# Mutations in an antibody Fv modelled against a DUF45 domain-containing protein

Target, from Chloroflexota: MNTIHYSLETNPSDPRVLTLLIHEVKHLQQGLLTALSVYGELEAWQLQFRLYHQKTDEKMHPAVETLLSLPFGWDREVLIQARKLMQEYAGRGYRADLLPLYPLGKEIRFRLLGITPT

Starting Fv: VH: QVQLVQSGAEVKKPGSSVKVSCKASGGSHEFYAIGWVRQAPGQGLEWVGSVYLLDGKTNYARKFQGRVTITADKSSNIAYMELTSLRFEDTAVYYCARHPGYRPGIPLGYGSYEFDVWGQGTTVTVSS VL: QSALTQPPSASGSPGQSVTISCTGTYNDVEGLYYVSWYQQHAGKVPKLMIFEVDRRPSGVPDRFSGSKSGNTASLTVSGLQAEDEADYYCSSDADDDPGVVFGGGTKLTVL

The two are predicted to dock like this:
Amino acid sequence: MNTIHYSLETNPSDPRVLTLLIHEVKHLQQGLLTALSVYGELEAWQLQFRLYHQKTDEKMHPAVETLLSLPFGWDREVLIQARKLMQEYAGRGYRADLLPLYPLGKEIRFRLLGITPT
Amino acid sequence: QVQLVQSGAEVKKPGSSVKVSCKASGGSHEFYAIGWVRQAPGQGLEWVGSVYLLDGKTNYARKFQGRVTITADKSSNIAYMELTSLRFEDTAVYYCARHPGYRPGIPLGYGSYEFDVWGQGTTVTVSS
Amino acid sequence: QSALTQPPSASGSPGQSVTISCTGTYNDVEGLYYVSWYQQHAGKVPKLMIFEVDRRPSGVPDRFSGSKSGNTASLTVSGLQAEDEADYYCSSDADDDPGVVFGGGTKLTVL
């Protein structure tokens, strides 16, 4: 959340600043529980990296290329793969491994009742 | 012409403290971090910690937590490393080195650790 | 922090190729995704030769190359020259905390 503060105080035309702003704005639109999930992160990452690579010609990191190719949705195996790719890109200190795959309420329903989100 | 220039050599007694400076010049540094890497005589490289220049966030190697304070003055682009309770084994060359403080789409403080520009090194000798 | 294991020494004759290994303590490819290699001549500061496993900074000759397989990263120096005699260090992200770990170093001798 502190990255929105820095993005608003710097040059928003800089693609580095813009991706951080778009990521945080997406999480504000999602709400807290969705933002704290792999599902929510995948939506934010796909949006920000599509924009970043539209605005730059930098070589795309292989994990990001794969992550952008994933279908966004509730497929649990896709979300498992997305979490691994996030950790590969962001590094071990980012701790993407600590996020639930679904927003917490839906994750609990899945684990206790077998209900898959739709 | 990005350069890192460090303060001069120090001779210290056990139990005292040392503060080494590192001035970054040439180009823009705000999306970088200054890391401190030391090398004892005849030994390898050891990361001590880093400070991110945009927001002042710090990360320290666990071995040095409690004895090291790394700071940065954004207005002058000078980073400082202070190491306290010096021991004989702290005798080393202390390098500052620049690394990215940012990966696209990741919060600041999660940059990568490729040290692309190195200071000249500051020799710290701890002797009685 | 994790450990990175390098052989303490390596050698080759001029014109040959030498490969220096860097093995992490975790069997996870993620542990070696951000591998860098540094060259250090005696009495000099380290110089970045390879980053992100296989990328070369501007000014580094293409006879220096990097790769990884499993939990082992490799630096290959082809067309070995006398000036390549130096210590070589790998680095990668630390496992449990934000930070970086260096390997113990490999002394490369040109025979």

The site is largely helical. The long CDR-H3 lies against the target's Arg16, Leu20, Trp45, Tyr52, Tyr89 and Tyr94, while the light chain meets His61, Glu88 and Arg92. All structures are computed, and each effect reflects a model's assessment of the interface rather than a measurement.

Numbering runs sequentially along each chain. Binder residues are marked VH or VL, and unmarked residues belong to the target. Each round starts from the baseline, the best design so far.

## The heavy-chain loops

Round 1 introduces VH Gly105Trp, at a CDR-H3 glycine whose backbone hydrogen-bonds to Gln48. If this mutation is made, binding is predicted to weaken. The variant cannot be placed reliably on the target, probably because a backbone lying so close leaves no room for an indole ring.

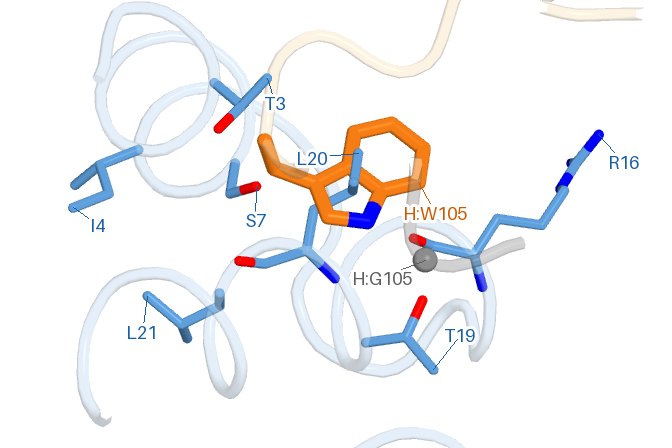
VH Gly105Trp is overlaid on the earlier pose near Arg16, Thr19 and Leu20, with the old residue gray, the new one orange and the target blue. The close-ups each come from a single predicted structure, whose polar contacts are dashed; only those that persist from model to model count as bonds in the text.

Round 2 combines VH Phe31Val and VH Arg103Lys. The phenylalanine rests against Arg16 and Val17, while the arginine lies on Tyr89 and hydrogen-bonds to the Ala90 backbone. Put simply, the pair is expected to leave the binder sticking about as before, so the baseline stays. The valine retains Val17 and the lysine reproduces the arginine's contacts, suggesting that a smaller hydrophobe and another long cation suffice here.

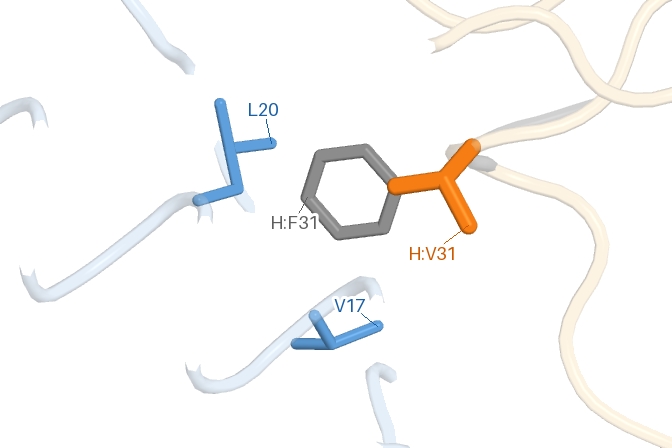
VH Phe31Val is shown beside Val17 and Leu20, with the old binder overlaid on the new pose.

## The light-chain edge and CDR-H3

Round 3 makes VL Tyr34Leu and VL Asp93Thr. The tyrosine lies against Tyr89 and hydrogen-bonds to its backbone and to His61; the aspartate only grazes Gly91. For this variant, the modelled interface binds worse. No dependable pose emerges. Leucine may be too apolar a neighbour for His61, but either mutation could be responsible.

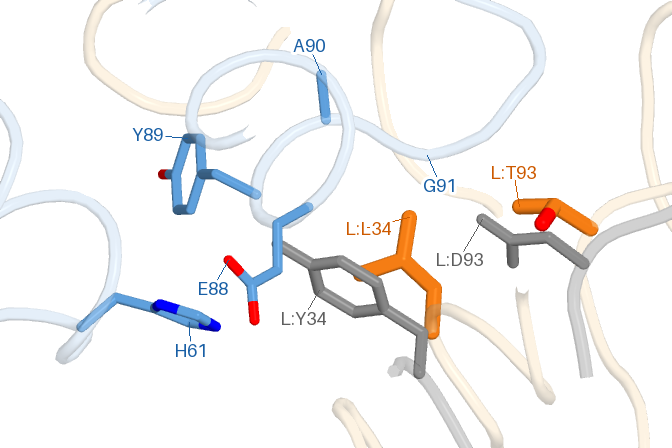
VL Tyr34Leu and VL Asp93Thr are shown with His61 and Glu88 through Gly91.

Round 4 pairs VL Tyr34Gln, replacing that same tyrosine, with VH Tyr102Ala. The VH tyrosine contacts Arg16 and Leu20 and hydrogen-bonds to Thr19 and the Arg16 backbone. Should the binder carry both, its predicted affinity rises, and this becomes the baseline. The alanine's backbone bonds to Arg16, and the glutamine merely brushes Glu88, Tyr89 and Gly91. VH Pro104 now reaches Arg16, and VH Pro107 trades Tyr94 for Leu20. Shedding bulk may let CDR-H3 settle differently, though neither mutation is isolated.

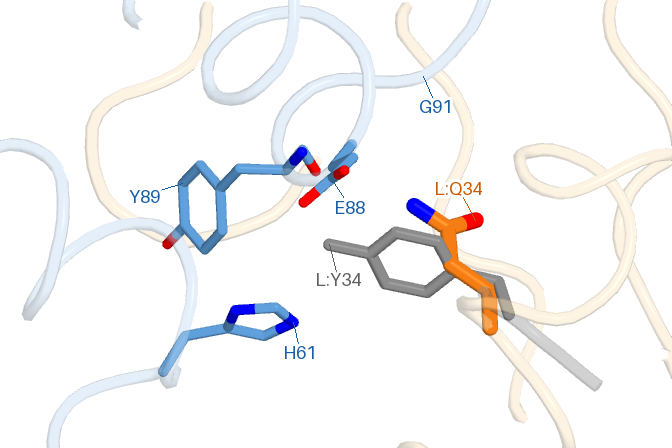
VL Tyr34Gln is shown with His61, Glu88, Tyr89 and Gly91.

Round 5 tests VH Glu30Thr and VH Tyr110Met. The glutamate hydrogen-bonds to Thr10 but sits near the like-charged Asp14, and the tyrosine covers Gly93 and Tyr94. Against the baseline, the computed hold is far looser. The pose becomes uncertain. A flat ring plausibly suits the surface over a glycine better than flexible methionine, although the lost Thr10 bond may also matter.

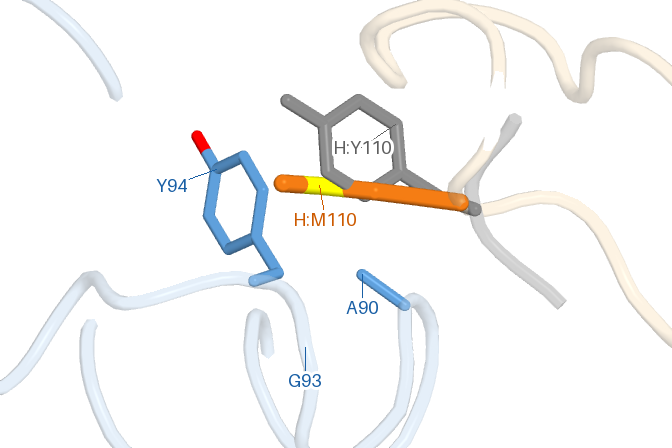
VH Tyr110Met is shown with Ala90, Gly93 and Tyr94.

Round 6 brings in VL Glu30Gly and VL Gln34Asp. The glutamate hydrogen-bonds to Gln87 and forms a salt bridge with Arg92, whereas the glutamine makes only glancing contact. With both introduced, binding is predicted to improve, and they are carried forward. The pose shifts: the glycine has no stable partner, VL Asp28 also loses its salt bridge to Arg92, and the new aspartate hydrogen-bonds to His61. A short carboxylate may suit that histidine, though the shift could contribute too.

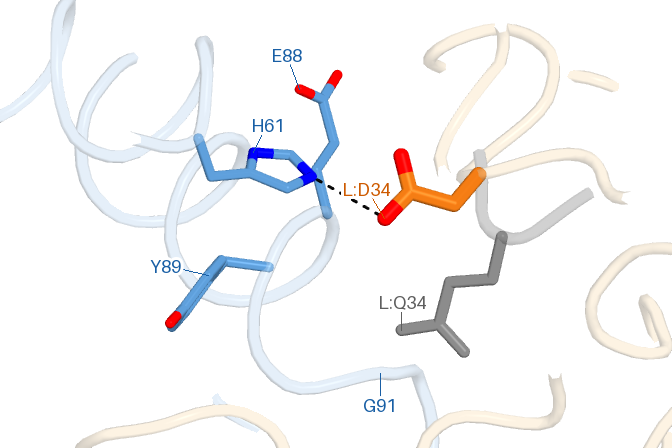
VL Gln34Asp is shown with His61, Glu88, Tyr89 and Gly91.

## Around Tyr6 and Arg92

Round 7 makes VH Leu108Val alone, shortening a side chain that leans on Tyr6. In short, the binder is expected to stick more tightly, and the valine joins the baseline. It keeps the Tyr6 contact and adds a backbone hydrogen bond to that residue, while VL Pro98 comes to rest on Gly93. The compact side chain probably lets the main chain approach more closely.

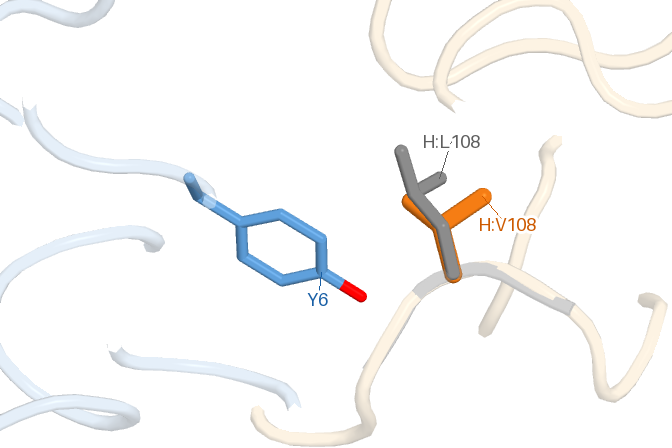
VH Leu108Val is shown against Tyr6.

Round 8 combines VL Leu32Arg and VL Asp34Glu. The leucine sits against Ala63 and Glu88, bonding to the latter through its backbone, and the aspartate bonds to His61. For this variant, the predicted interface binds far worse. The glutamate still reaches His61, but the arginine only skims Glu88, Tyr89 and Gly91, forming no salt bridge. Loss of the leucine's seat is a plausible cause, though the longer acid may also displace CDR-L1.

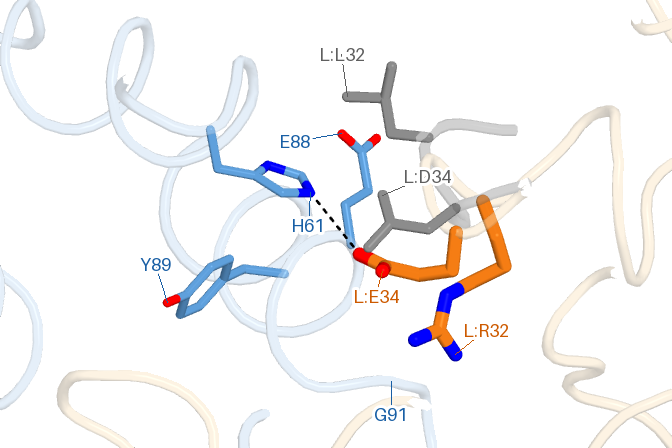
VL Leu32Arg and VL Asp34Glu are shown near His61, Glu88 and Tyr89, with the old binder overlaid on the new pose.

Round 9 tests VH Glu30Leu and VL Asp28Phe, replacing acids that now just graze Thr10 and Arg92, respectively. Should the binder carry them, its computed affinity falls sharply. The leucine remains marginal and the phenylalanine lies against Arg92, but VL Tyr33 loses Arg92, and VL Leu32 loses Ala63 and its bond to Glu88. The new ring may disturb the rest of CDR-L1.

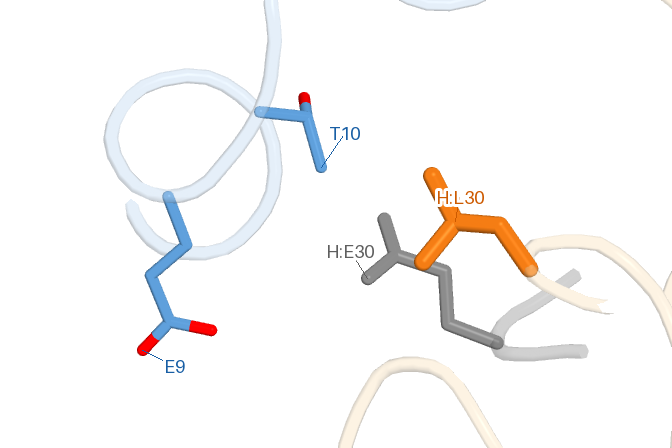
VH Glu30Leu is shown beside Glu9 and Thr10.

## The CDR-H3 tip

Round 10 introduces VH Pro107Thr and VH Val108Ile. The proline contacts Thr3 and Leu20, and the valine holds Tyr6. Judged against the baseline, the modelled grip is much looser. The threonine keeps only Leu20, the isoleucine leaves Tyr6 for Tyr94, and VH Leu54 and VH Tyr110 lose Tyr6 and Tyr94, respectively. Added flexibility, added bulk or both may reshape the tip.

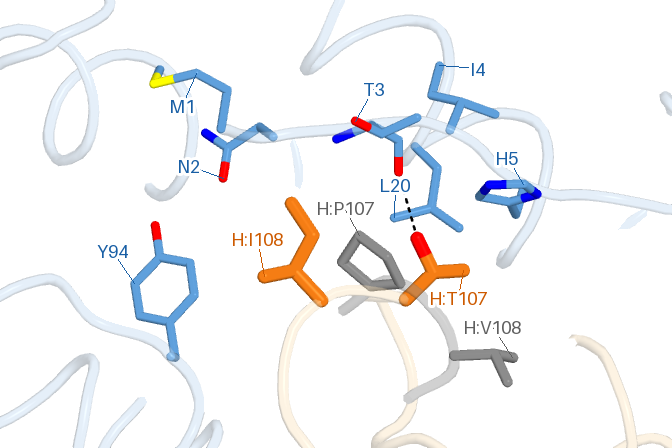
VH Pro107Thr and VH Val108Ile are shown with Met1 through His5, Leu20 and Tyr94.

Round 11 makes VH Ile106Val, at a residue nestled among Trp45, Tyr89, Ala90 and Tyr94. If it is introduced, binding is predicted to weaken greatly. Valine no longer reaches Tyr94, and VH Pro107 loses Leu20. This aromatic pocket appears to need isoleucine's extra carbon to fill it.

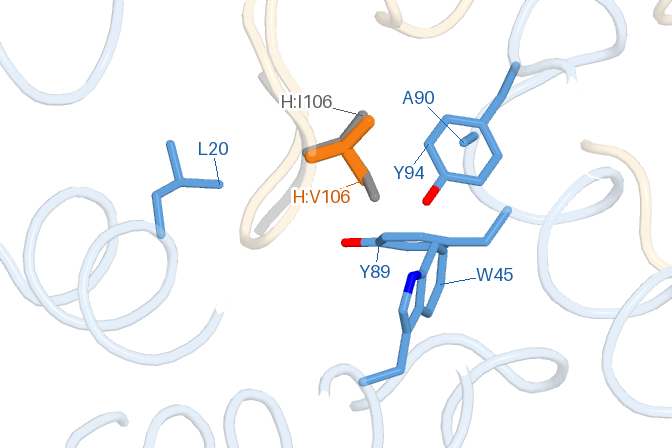
VH Ile106Val is shown with Leu20, Trp45, Tyr89, Ala90 and Tyr94.

Round 12 tests VH Pro104Leu. The proline lies on Tyr52, and its backbone bonds to Tyr89. Put simply, the binder is expected to stick far less tightly. Leucine keeps those contacts and adds Arg16 and Phe49, yet VH Leu54 loses Tyr6 and VH Pro107 loses Leu20. Proline's control of the loop's shape probably outweighs the extra local contact.

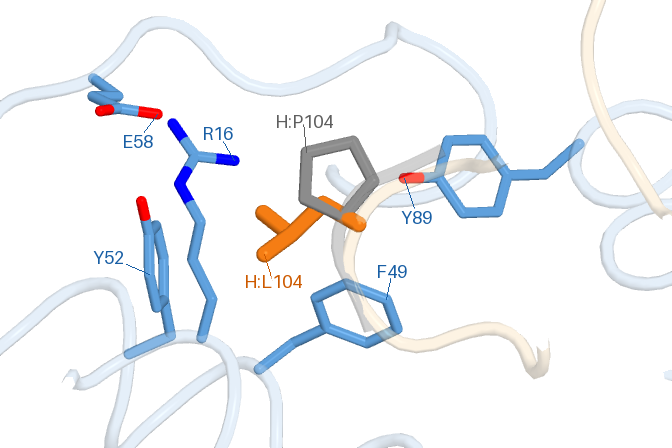
VH Pro104Leu is shown with Arg16, Phe49, Tyr52, Glu58 and Tyr89.

## Both flanks of the site

Round 13 pairs VH Pro107His with VL Leu32Asn, changing the proline on Thr3 and Leu20 and the leucine on Ala63 and Glu88. For this variant, the computed interface binds far worse. The asparagine retains the leucine's contacts, adding Pro62 and a further hydrogen bond to Glu88, while the histidine scarcely meets Leu20 and Glu24. That points tentatively to the missing proline.

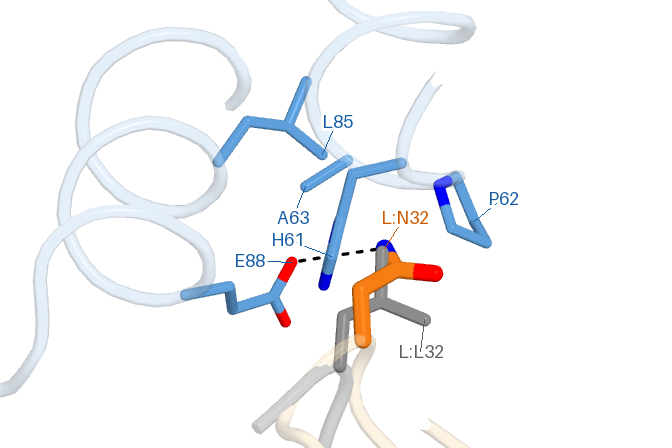
VL Leu32Asn is shown with His61, Pro62, Ala63, Leu85 and Glu88.

Round 14 makes VH Ala102Phe and VH Val108Leu. The alanine by now has no persistent contact, and the valine engages Tyr6. Should the binder carry both, its predicted affinity drops steeply. The phenylalanine meets Arg16, but the leucine gives up Tyr6 and only brushes Ser7, and VL Pro98 leaves Gly93. Undoing round 7 probably accounts for part of the loss.

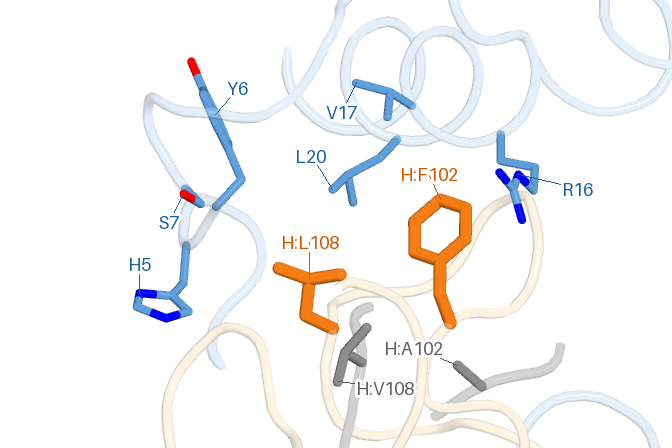
VH Val108Leu and VH Ala102Phe are shown with Tyr6, Ser7, Arg16 and Leu20.

Round 15 combines VH Ile106Val, in the aromatic pocket, with VL Tyr33Met, whose ring spans Glu88 and Arg92. Relative to the baseline, the modelled hold is far looser. Valine again misses Tyr94, methionine keeps only Glu88, and the backbone bonds from VL Asn27 to Arg92 and VL Leu32 to Glu88 disappear. Since the valine alone is costly, the methionine's share is unclear.

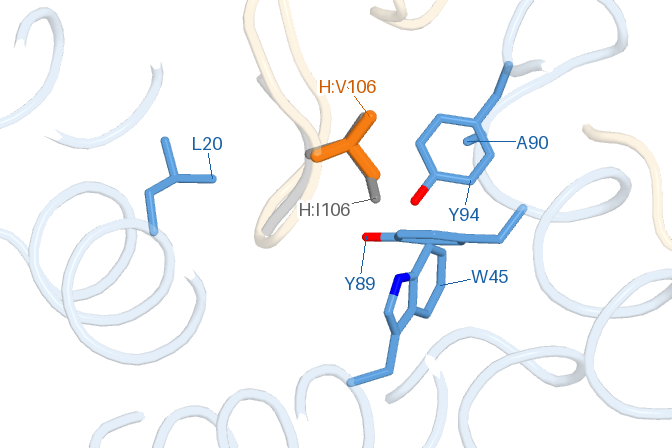
VH Ile106Val is shown amid Leu20, Trp45, Tyr89, Ala90 and Tyr94.

Round 16 tests VH Glu30Asp and VH Val108Phe, at residues that respectively graze Thr10 and engage Tyr6. With these introduced, binding is predicted to weaken markedly. The pose shifts, and neither new residue finds a lasting partner. Phenylalanine is likely too large for a close approach to Tyr6, although the aspartate may contribute.

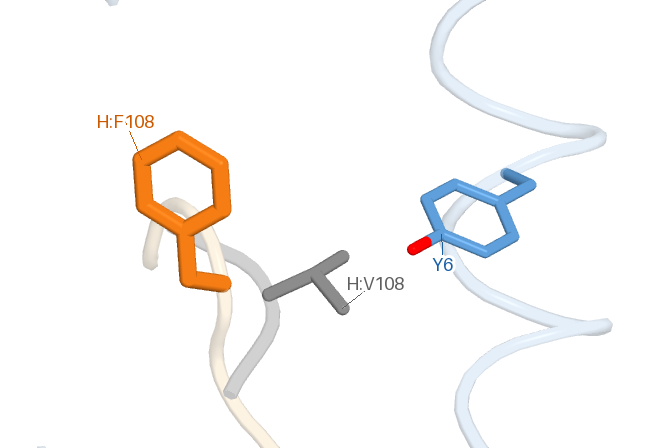
VH Val108Phe is shown beside Tyr6.

Round 17 introduces VH Leu54Met and VH Gly111Ala. The CDR-H2 leucine rests on Tyr6, and the glycine lightly touches Ala90. In short, the binder is expected to stick much less tightly. Methionine keeps Tyr6, while alanine makes no stable contact. VL Leu32 loses Ala63 and its Glu88 bond, and VL Asp34 loses His61. The local contacts do not explain these light-chain losses.

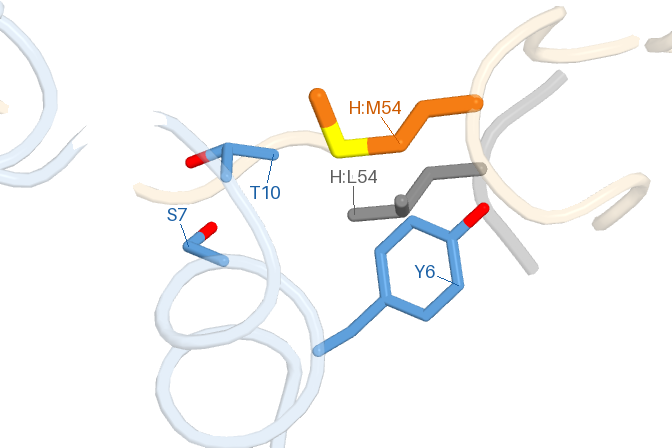
VH Leu54Met is shown with Tyr6, Ser7 and Thr10.

## The resulting interface

The best design is that of round 7, carrying VH Tyr102Ala, VH Leu108Val, VL Glu30Gly and VL Tyr34Asp. It has a confidently modelled interface and is predicted to bind far better than the starting Fv.

Final Fv: VH: QVQLVQSGAEVKKPGSSVKVSCKASGGSHEFYAIGWVRQAPGQGLEWVGSVYLLDGKTNYARKFQGRVTITADKSSNIAYMELTSLRFEDTAVYYCARHPGARPGIPVGYGSYEFDVWGQGTTVTVSS VL: QSALTQPPSASGSPGQSVTISCTGTYNDVGGLYDVSWYQQHAGKVPKLMIFEVDRRPSGVPDRFSGSKSGNTASLTVSGLQAEDEADYYCSSDADDDPGVVFGGGTKLTVL

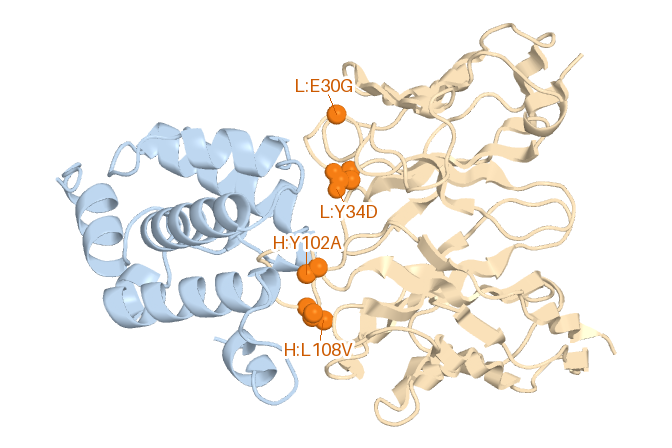
The whole final complex shows the target in pale blue, the binder in pale orange and the side chains that differ from the start as orange spheres.

The predictions favor a precisely shaped CDR-H3 tip: VH Pro104 on Tyr52, side-chain-free VH Gly105 at Gln48, VH Ile106 filling the aromatic pocket, and compact VH Val108 on Tyr6. Paired mutations give less direct support to VH Pro107 on Leu20, aromatic VH Tyr110 over Gly93 and a small residue at VH 102. On the light chain, the favored arrangement places VL Leu32 on Ala63 and Glu88, VL Tyr33 across Glu88 and Arg92, and the short acid VL Asp34 at His61. Arg92 is held by ring contact and backbone hydrogen bonds, with no apparent need for a salt bridge.

The models argue against bulk at VH 105 or 108, shortening VH Ile106, replacing the tip's prolines, and gaining a local contact at the expense of the surrounding loops.